Fitting a minibinder to a DUF2333 family protein

The binder covers one face of a long target helix, where leucines and valines run between charged side chains, and reaches the loop and strand beyond. The target is a DUF2333 family protein from Natrialbaceae, possibly a single domain of it.

Target sequence: MHPREFPADRRTNVRDQLERVERRLGQLEQTLAAVASENGRVRVAGPCTRCERSLLLARGDTLYCPCCEYRRSL

The starting binder has 93 residues: SVEEFIEFLKEFEKKFEELLKKNGEIEDVSEFALAIFSDDISNAIEILKKAEDDPELQELVAEKLQEPFEKIFESIVKFIEEKKKKKKKKKKS

Modelled complex:
Amino acid sequence: MHPREFPADRRTNVRDQLERVERRLGQLEQTLAAVASENGRVRVAGPCTRCERSLLLARGDTLYCPCCEYRRSL
Amino acid sequence: SVEEFIEFLKEFEKKFEELLKKNGEIEDVSEFALAIFSDDISNAIEILKKAEDDPELQELVAEKLQEPFEKIFESIVKFIEEKKKKKKKKKKS
Repeated sequence: MHPREFPADRRTNVRDQLERVERRLGQLEQTLAAVASENGRVRVAGPCTRCERSLLLARGDTLYCPCCEYRRSL
Repeated sequence: SVEEFIEFLKEFEKKFEELLKKNGEIEDVSEFALAIFSDDISNAIEILKKAEDDPELQELVAEKLQEPFEKIFESIVKFIEEKKKKKKKKKKS
């Protein structure tokens, strides 16, 4: 079933996308600061779902958030 | 304005590509470039396209996104400078 999109629904969808881009850019800014401070090589992964302030970083077999206590073995 | 924001995004993309060419040996820069160019700039353009028949909505998008994009560009420049400083210090020690 394909619901028809009304103009108000499009505006809401655009505002939702806008909020996601804003959040993403803030996360990137925080992550850049953290990567600049890191010694050695890290890779960038998806958003931290616990704090949502940054992206996750991967070093070796560890995935971690540079802003909160989230940490996970890969 | 929307026109100013679109010109800003084009200039951002050009300046970022120049930064990558000058600093391509810094691997972390390449990872952030892929995240920004493939996702965030494309998403901003897509939002403006979805709102192309709604000038008030386009202006809202430009107003909300200009400062975040400016901040991220400044952060990328600072990141590159910090990595250059660390590289110089290792050379001298």

All structures and binding outcomes here come from computer prediction, not measurement. Each round makes replacements in the binder, starting from the best design so far.

What do p.Val29Leu, p.Phe32Asp, p.Asp40Gln and p.Leu60Glu do to recognition of the target? Predicted recognition improves, and all four carry forward. The longer Leu29 reaches target Val35, Val42 and Val44. Asp32 trades phenylalanine's broad hydrophobic contact for a salt bridge to target Arg43 and a hydrogen bond to the Val44 backbone. Gln40 stays against target Arg24 without the former salt bridge, while Glu60 pairs with target Arg15. Complementing these arginines plausibly helps, though no replacement is isolated.

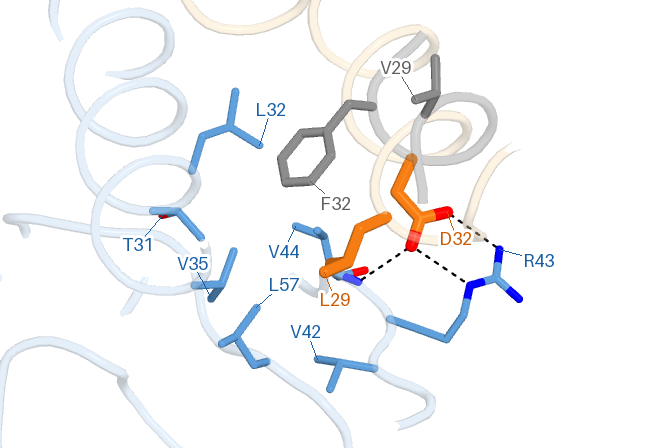
Binder p.Phe32Asp and p.Val29Leu near target Val35, Val42, Arg43 and Val44, with old side chains gray, new ones orange and target residues blue. The close-ups each come from a single predicted structure, whose polar contacts are dashed; some don't hold up in repeat predictions, and the text doesn't count them.

Were the binder to carry p.Asp28Thr, p.Phe37Tyr, p.Leu65His and p.Pro68Lys, how would it fare? Likely worse than the best design so far. Thr28 loses the salt bridge to target Arg43, and polar His65 keeps target Leu18 but loses Val21. Lys68 touches target Glu22 instead of Leu25, which Tyr37 still meets. Lost charge pairing and thinner hydrophobic cover may both matter.

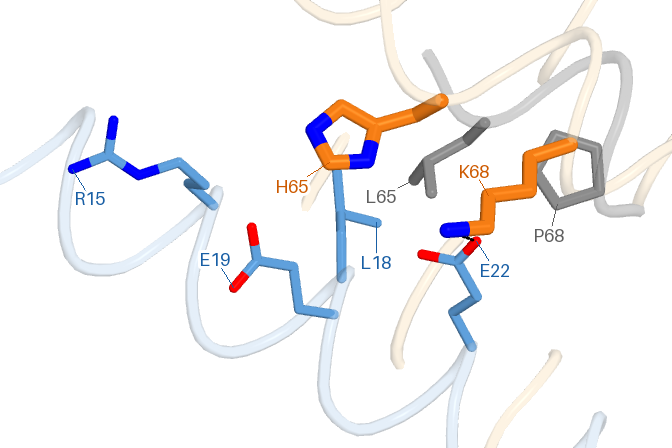
Binder p.Leu65His and p.Pro68Lys near target Leu18 and Glu22, with the old binder laid onto the new pose.

Do p.Ala33Val, p.Ile47Asp, p.Phe69Lys and p.Ile72Leu leave affinity intact? No, predicted affinity drops sharply, and the binder cannot be placed reliably. Previously, Ile47 rests on target Gln17 and Phe69 covers target Val21 and Leu25. Charging these hydrophobic positions is a plausible cause.

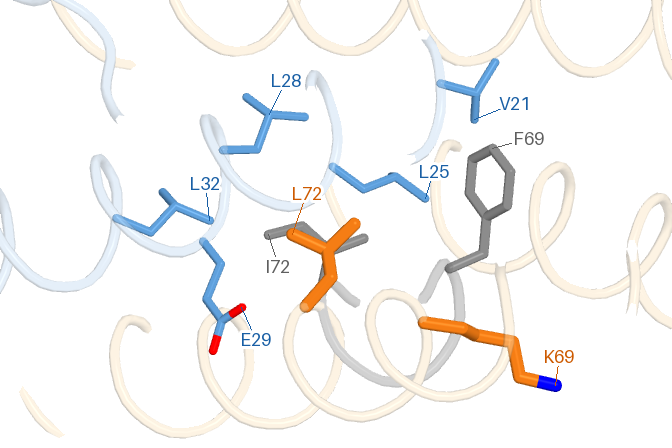
Binder p.Ile72Leu and p.Phe69Lys near target Val21, Leu25 and Leu28.

Do p.Glu60Asp and p.Phe69Lys leave the binder better or worse at holding the target? Far worse in the prediction, again without a trustworthy arrangement. Lys69 is common to both collapses, suggesting that target Val21 and Leu25 tolerate a neighbouring charge poorly. Shortening Glu60, the partner of target Arg15, could also contribute.

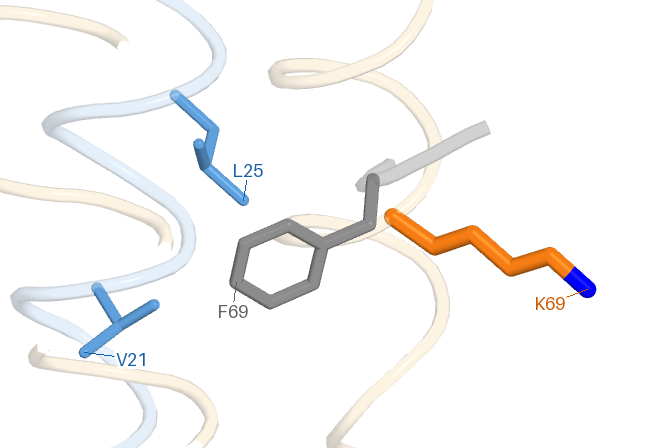
Binder p.Phe69Lys near target Val21 and Leu25, with the variant laid onto the earlier design's pose.

Would p.Asp28Glu and p.Ile72Val hurt how the binder sticks? No real effect is predicted, and neither is kept. Glu28 retains target Arg43 and adds a salt bridge to Arg41. Val72 keeps target Leu28 and exchanges Glu29 for Leu25. Both preserve their position's chemistry, which may explain the tie.

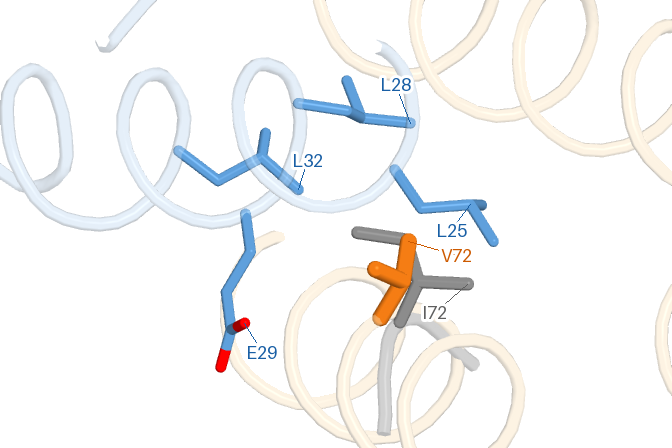
Binder p.Ile72Val near target Leu25, Leu28 and Glu29.

How do p.Asp32Leu, p.Gln40Trp, p.Ile47Thr and p.Lys64Arg affect recognition? Predicted recognition suffers. The binder settles differently, bringing its first helix against the target. Leu32 loses the links to target Arg43 and Val44, Trp40 leaves target Arg24 and Leu25, and Thr47 leaves target Gln17. Arg64 gains a salt bridge to target Glu22, apparently too little compensation.

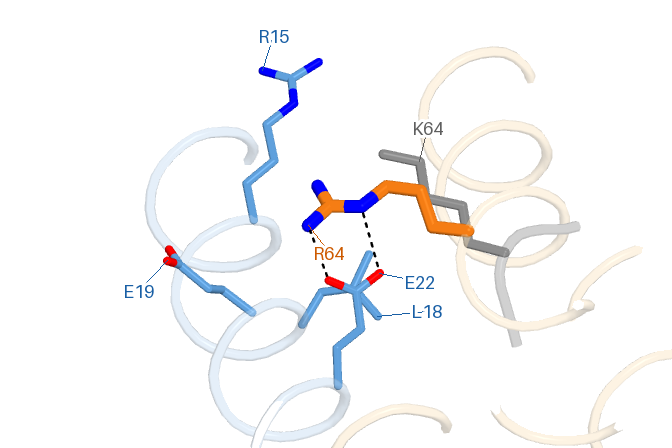
Binder p.Lys64Arg near target Leu18 and Glu22.

How would a binder with p.Gln40Leu, p.Ile72Leu and p.Glu82Ala compare? Likely on par, so the best design so far stands. Leu40 adds target Val21 to its contacts, Leu72 adds target Leu25, and position 82 stays clear of the interface. Extra hydrophobic contact brings no evident gain here.

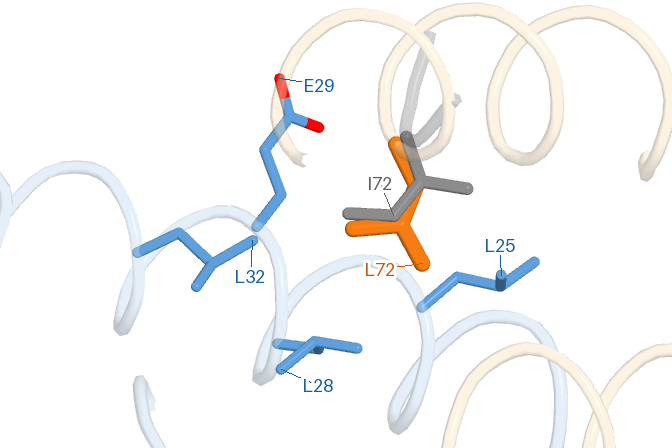
Binder p.Ile72Leu near target Leu25, Leu28 and Glu29.

Is affinity unchanged by p.Ile36Val, p.Lys50Leu and p.Phe69His? No, predicted affinity increases, and all three are kept. Val36 retains target Leu28 and swaps Val44 for Arg24 and Leu55. Leu50 only grazes the target around Val14 and Gln17, where lysine rested on Gln17. His69 keeps target Leu25 but loses Val21, so a polar ring seems acceptable where lysine may not be. These contacts do not clearly explain the gain.

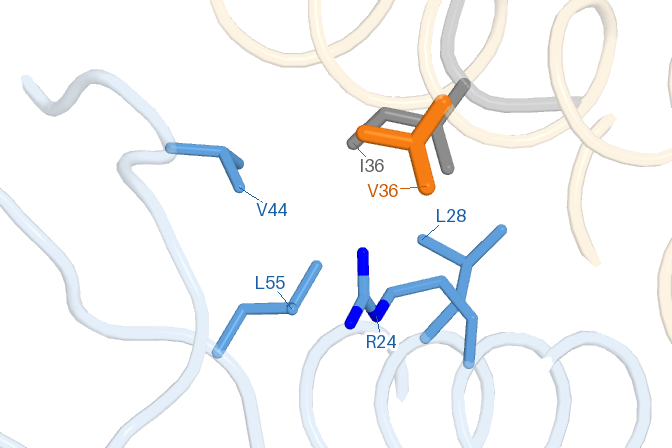
Binder p.Ile36Val near target Arg24, Leu28, Val44 and Leu55.

Is binding stronger or weaker with p.Asp32Val and p.Glu60Asp? Much weaker, by prediction. Asp60 still pairs with target Arg15. Val32, however, can form neither the salt bridge to target Arg43 nor the side-chain hydrogen bond to Val44's backbone, and touches Ala45 instead. Binder Asp28 also loses target Arg43, making position 32 the likelier culprit.

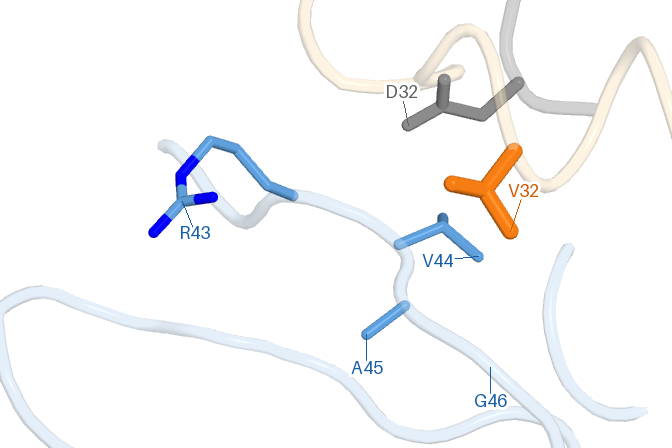
Binder p.Asp32Val near target Arg43, Val44 and Ala45.

Would p.Asp32Val with p.Lys64Leu weaken the binder's hold? Yes, a large loss is predicted, with no dependable placement. The aspartate that grips the target strand is gone again, as is the lysine lying along target Leu18 and Glu22. The repetition strengthens the case for Asp32 without isolating it.

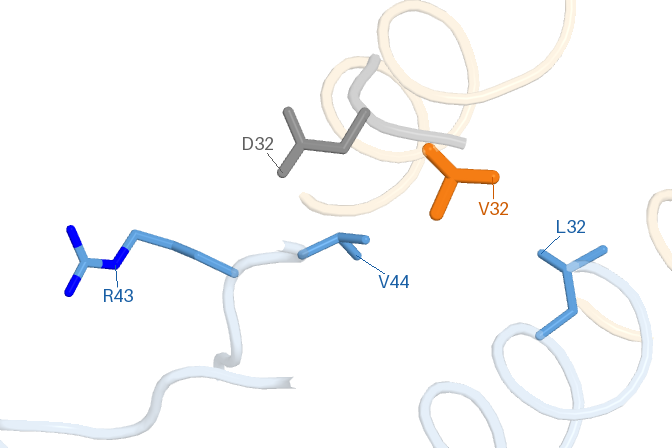
Binder p.Asp32Val near target Leu32, Arg43 and Val44.

What happens to recognition with p.Glu17Ile, p.Pro68Phe and p.Ser75Lys? Predicted recognition suffers badly. Position 17 remains off the interface, and Lys75 gains a salt bridge to target Glu29. Phe68 lands on target Leu18 and Glu22, whereas proline only brushed Leu25. Binder Lys64 loses target Glu22 and binder Leu65 loses target Val21, so the ring may crowd its neighbours.

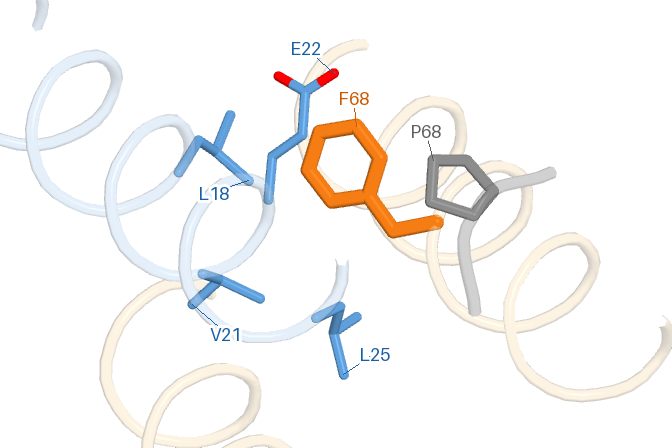
Binder p.Pro68Phe near target Leu18, Glu22 and Leu25.

Were the binder to carry p.Lys71Arg and p.Ser75Lys, how would it do? Likely better, and both carry forward. Arg71 preserves the salt bridge to target Glu29, and Lys75 reaches the same glutamate, where serine merely skimmed target Leu32. Flanking this acid with positive charges plausibly helps. It also suggests that the previous round's loss arose from the other replacements.

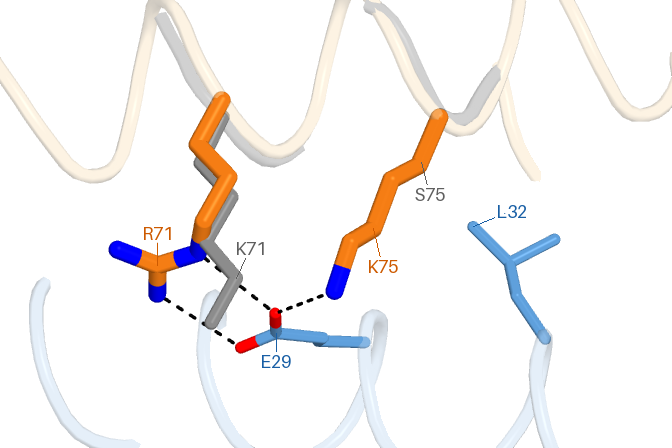
Binder p.Lys71Arg and p.Ser75Lys near target Glu29 and Leu32.

Does affinity survive p.Phe37Trp and p.Val61Ile? No, it is predicted to drop. Trp37 keeps target Leu28 but loses Leu25, while Ile61 meets target Leu18 as valine did. Farther away, binder Asp28 loses its salt bridge to target Arg43 and binder Phe79 leaves target Leu32. The added bulk may disturb an already close fit.

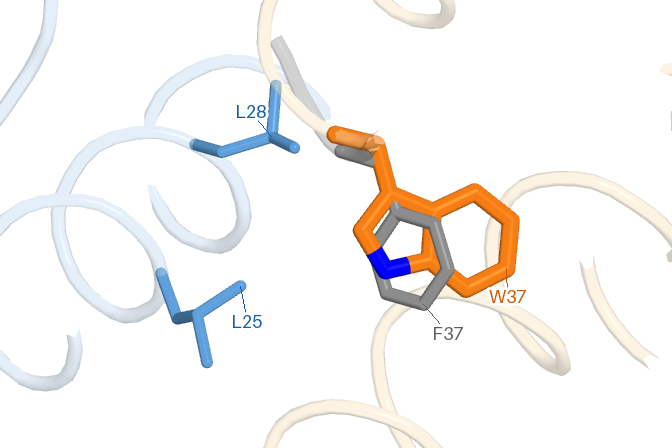
Binder p.Phe37Trp near target Leu25 and Leu28.

With p.Lys83Arg and p.Lys86Leu, does the binder hold the target more tightly or less? More tightly, in the prediction, and both are kept. Lys83 hydrogen-bonds to the backbone of target Glu38, and arginine, with more donor groups, also reaches that of Ala36. Leu86 settles against target Ser37, which lysine hardly reached. Together they appear to secure the loop following the target helix.

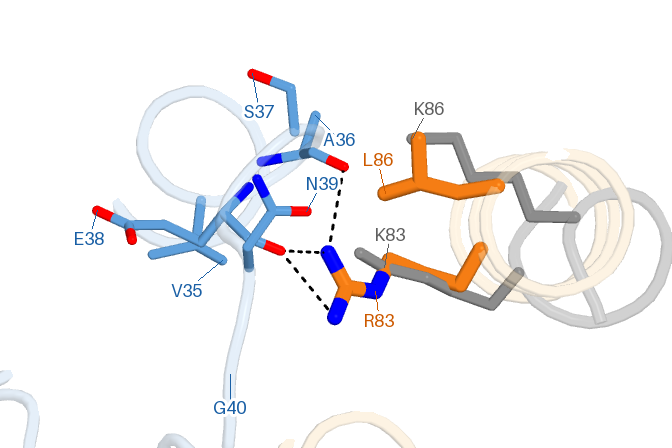
Binder p.Lys83Arg and p.Lys86Leu near target Ala36, Ser37 and Glu38.

Would p.Asp32Glu and p.Val36Gln hurt binding? Yes, they are predicted to hurt greatly. Glu32 keeps the charge and still touches target Val44, yet loses both the backbone hydrogen bond and the Arg43 salt bridge. Binder Asp28 lets go of that arginine too, and polar Gln36 loses target Leu28. Length, as well as charge, seems to matter at position 32.

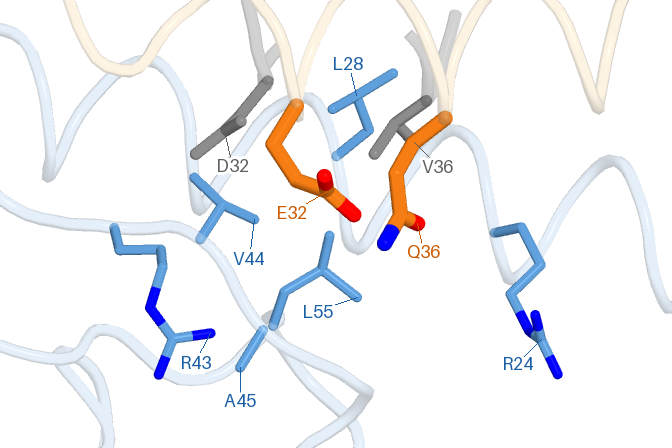
Binder p.Val36Gln and p.Asp32Glu near target Leu28, Arg43, Val44 and Leu55.

How does recognition respond to p.Glu60Gln and p.Arg71Tyr? Predicted recognition falls steeply. Neutral Gln60 loses target Arg15, and Tyr71 touches target Glu29 without a salt bridge. The binder moves, gaining backbone hydrogen bonds to target Val44 while its Leu29 leaves target Val35 and Val42. The removed charges may have held the helices in register.

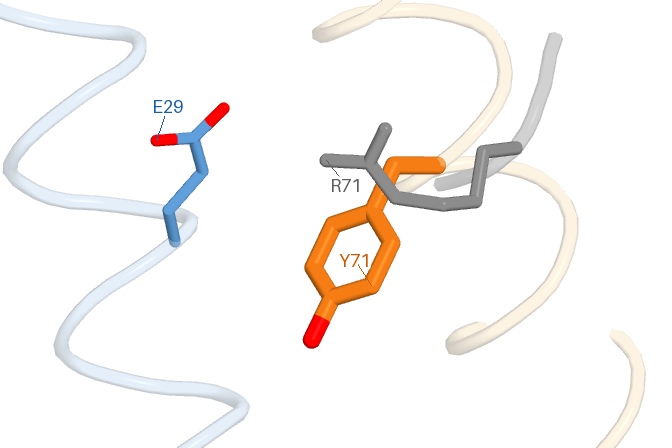
Binder p.Arg71Tyr near target Glu29, with the old binder laid onto the new pose.

How would the binder fare with p.Ile47Val, p.Leu50Ser and p.Leu57Tyr? Likely far worse, and no reliable complex emerges. Beforehand, Ile47 meets target Gln17, Leu50 meets target Val14, and Leu57 lies among target Arg11, Val14 and Arg15. Shrinking two side chains and enlarging the third may spoil this hydrophobic cluster.

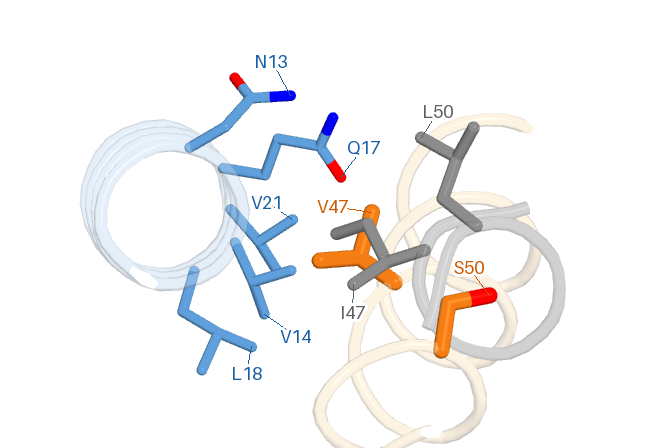
Binder p.Ile47Val and p.Leu50Ser near target Val14, Gln17 and Leu18.

The best design overall is the one completed by p.Lys83Arg and p.Lys86Leu. It has a confidently modelled interface and is predicted to bind far better than the start.

Its sequence is: SVEEFIEFLKEFEKKFEELLKKNGEIEDLSEDALAVFSDQISNAIEILKLAEDDPELQEEVAEKLQEPHERIFEKIVKFIEERKKLKKKKKKS

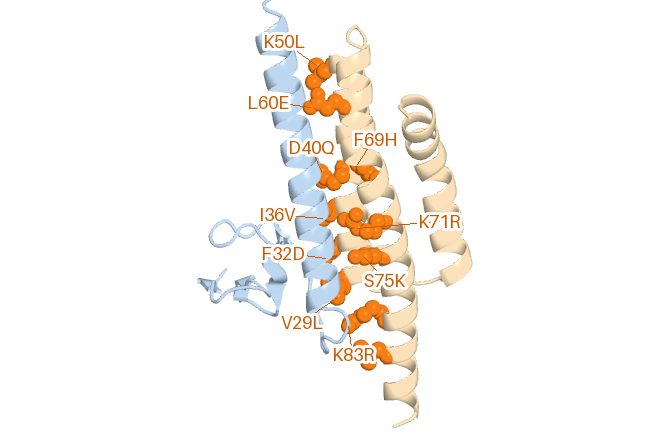
The whole final complex, with the target pale blue, the binder pale orange and side chains that differ from the start as orange spheres.

The predictions favor a hydrophobic centre bordered by matched charges, though the replacements come in groups and individual roles remain inferred. Along the target helix, from Val14 to Val35, they favor binder Leu50, Leu57, Val61, Leu65, Val36, Phe37, Ile72, Phe79 and Leu29, with some latitude among aliphatic side chains at 72 and an uncharged ring at 69.

At the edges, they favor an acid at binder position 28 and specifically aspartate at 32 for target Arg43 and the Val44 backbone. Binder Glu60 suits target Arg15, binder Arg71 and Lys75 suit target Glu29, and binder Arg83 and Leu86 suit the target loop. They argue against removing those charge pairs, placing lysine at binder position 69, or adding bulky rings at 37, 57 or 68.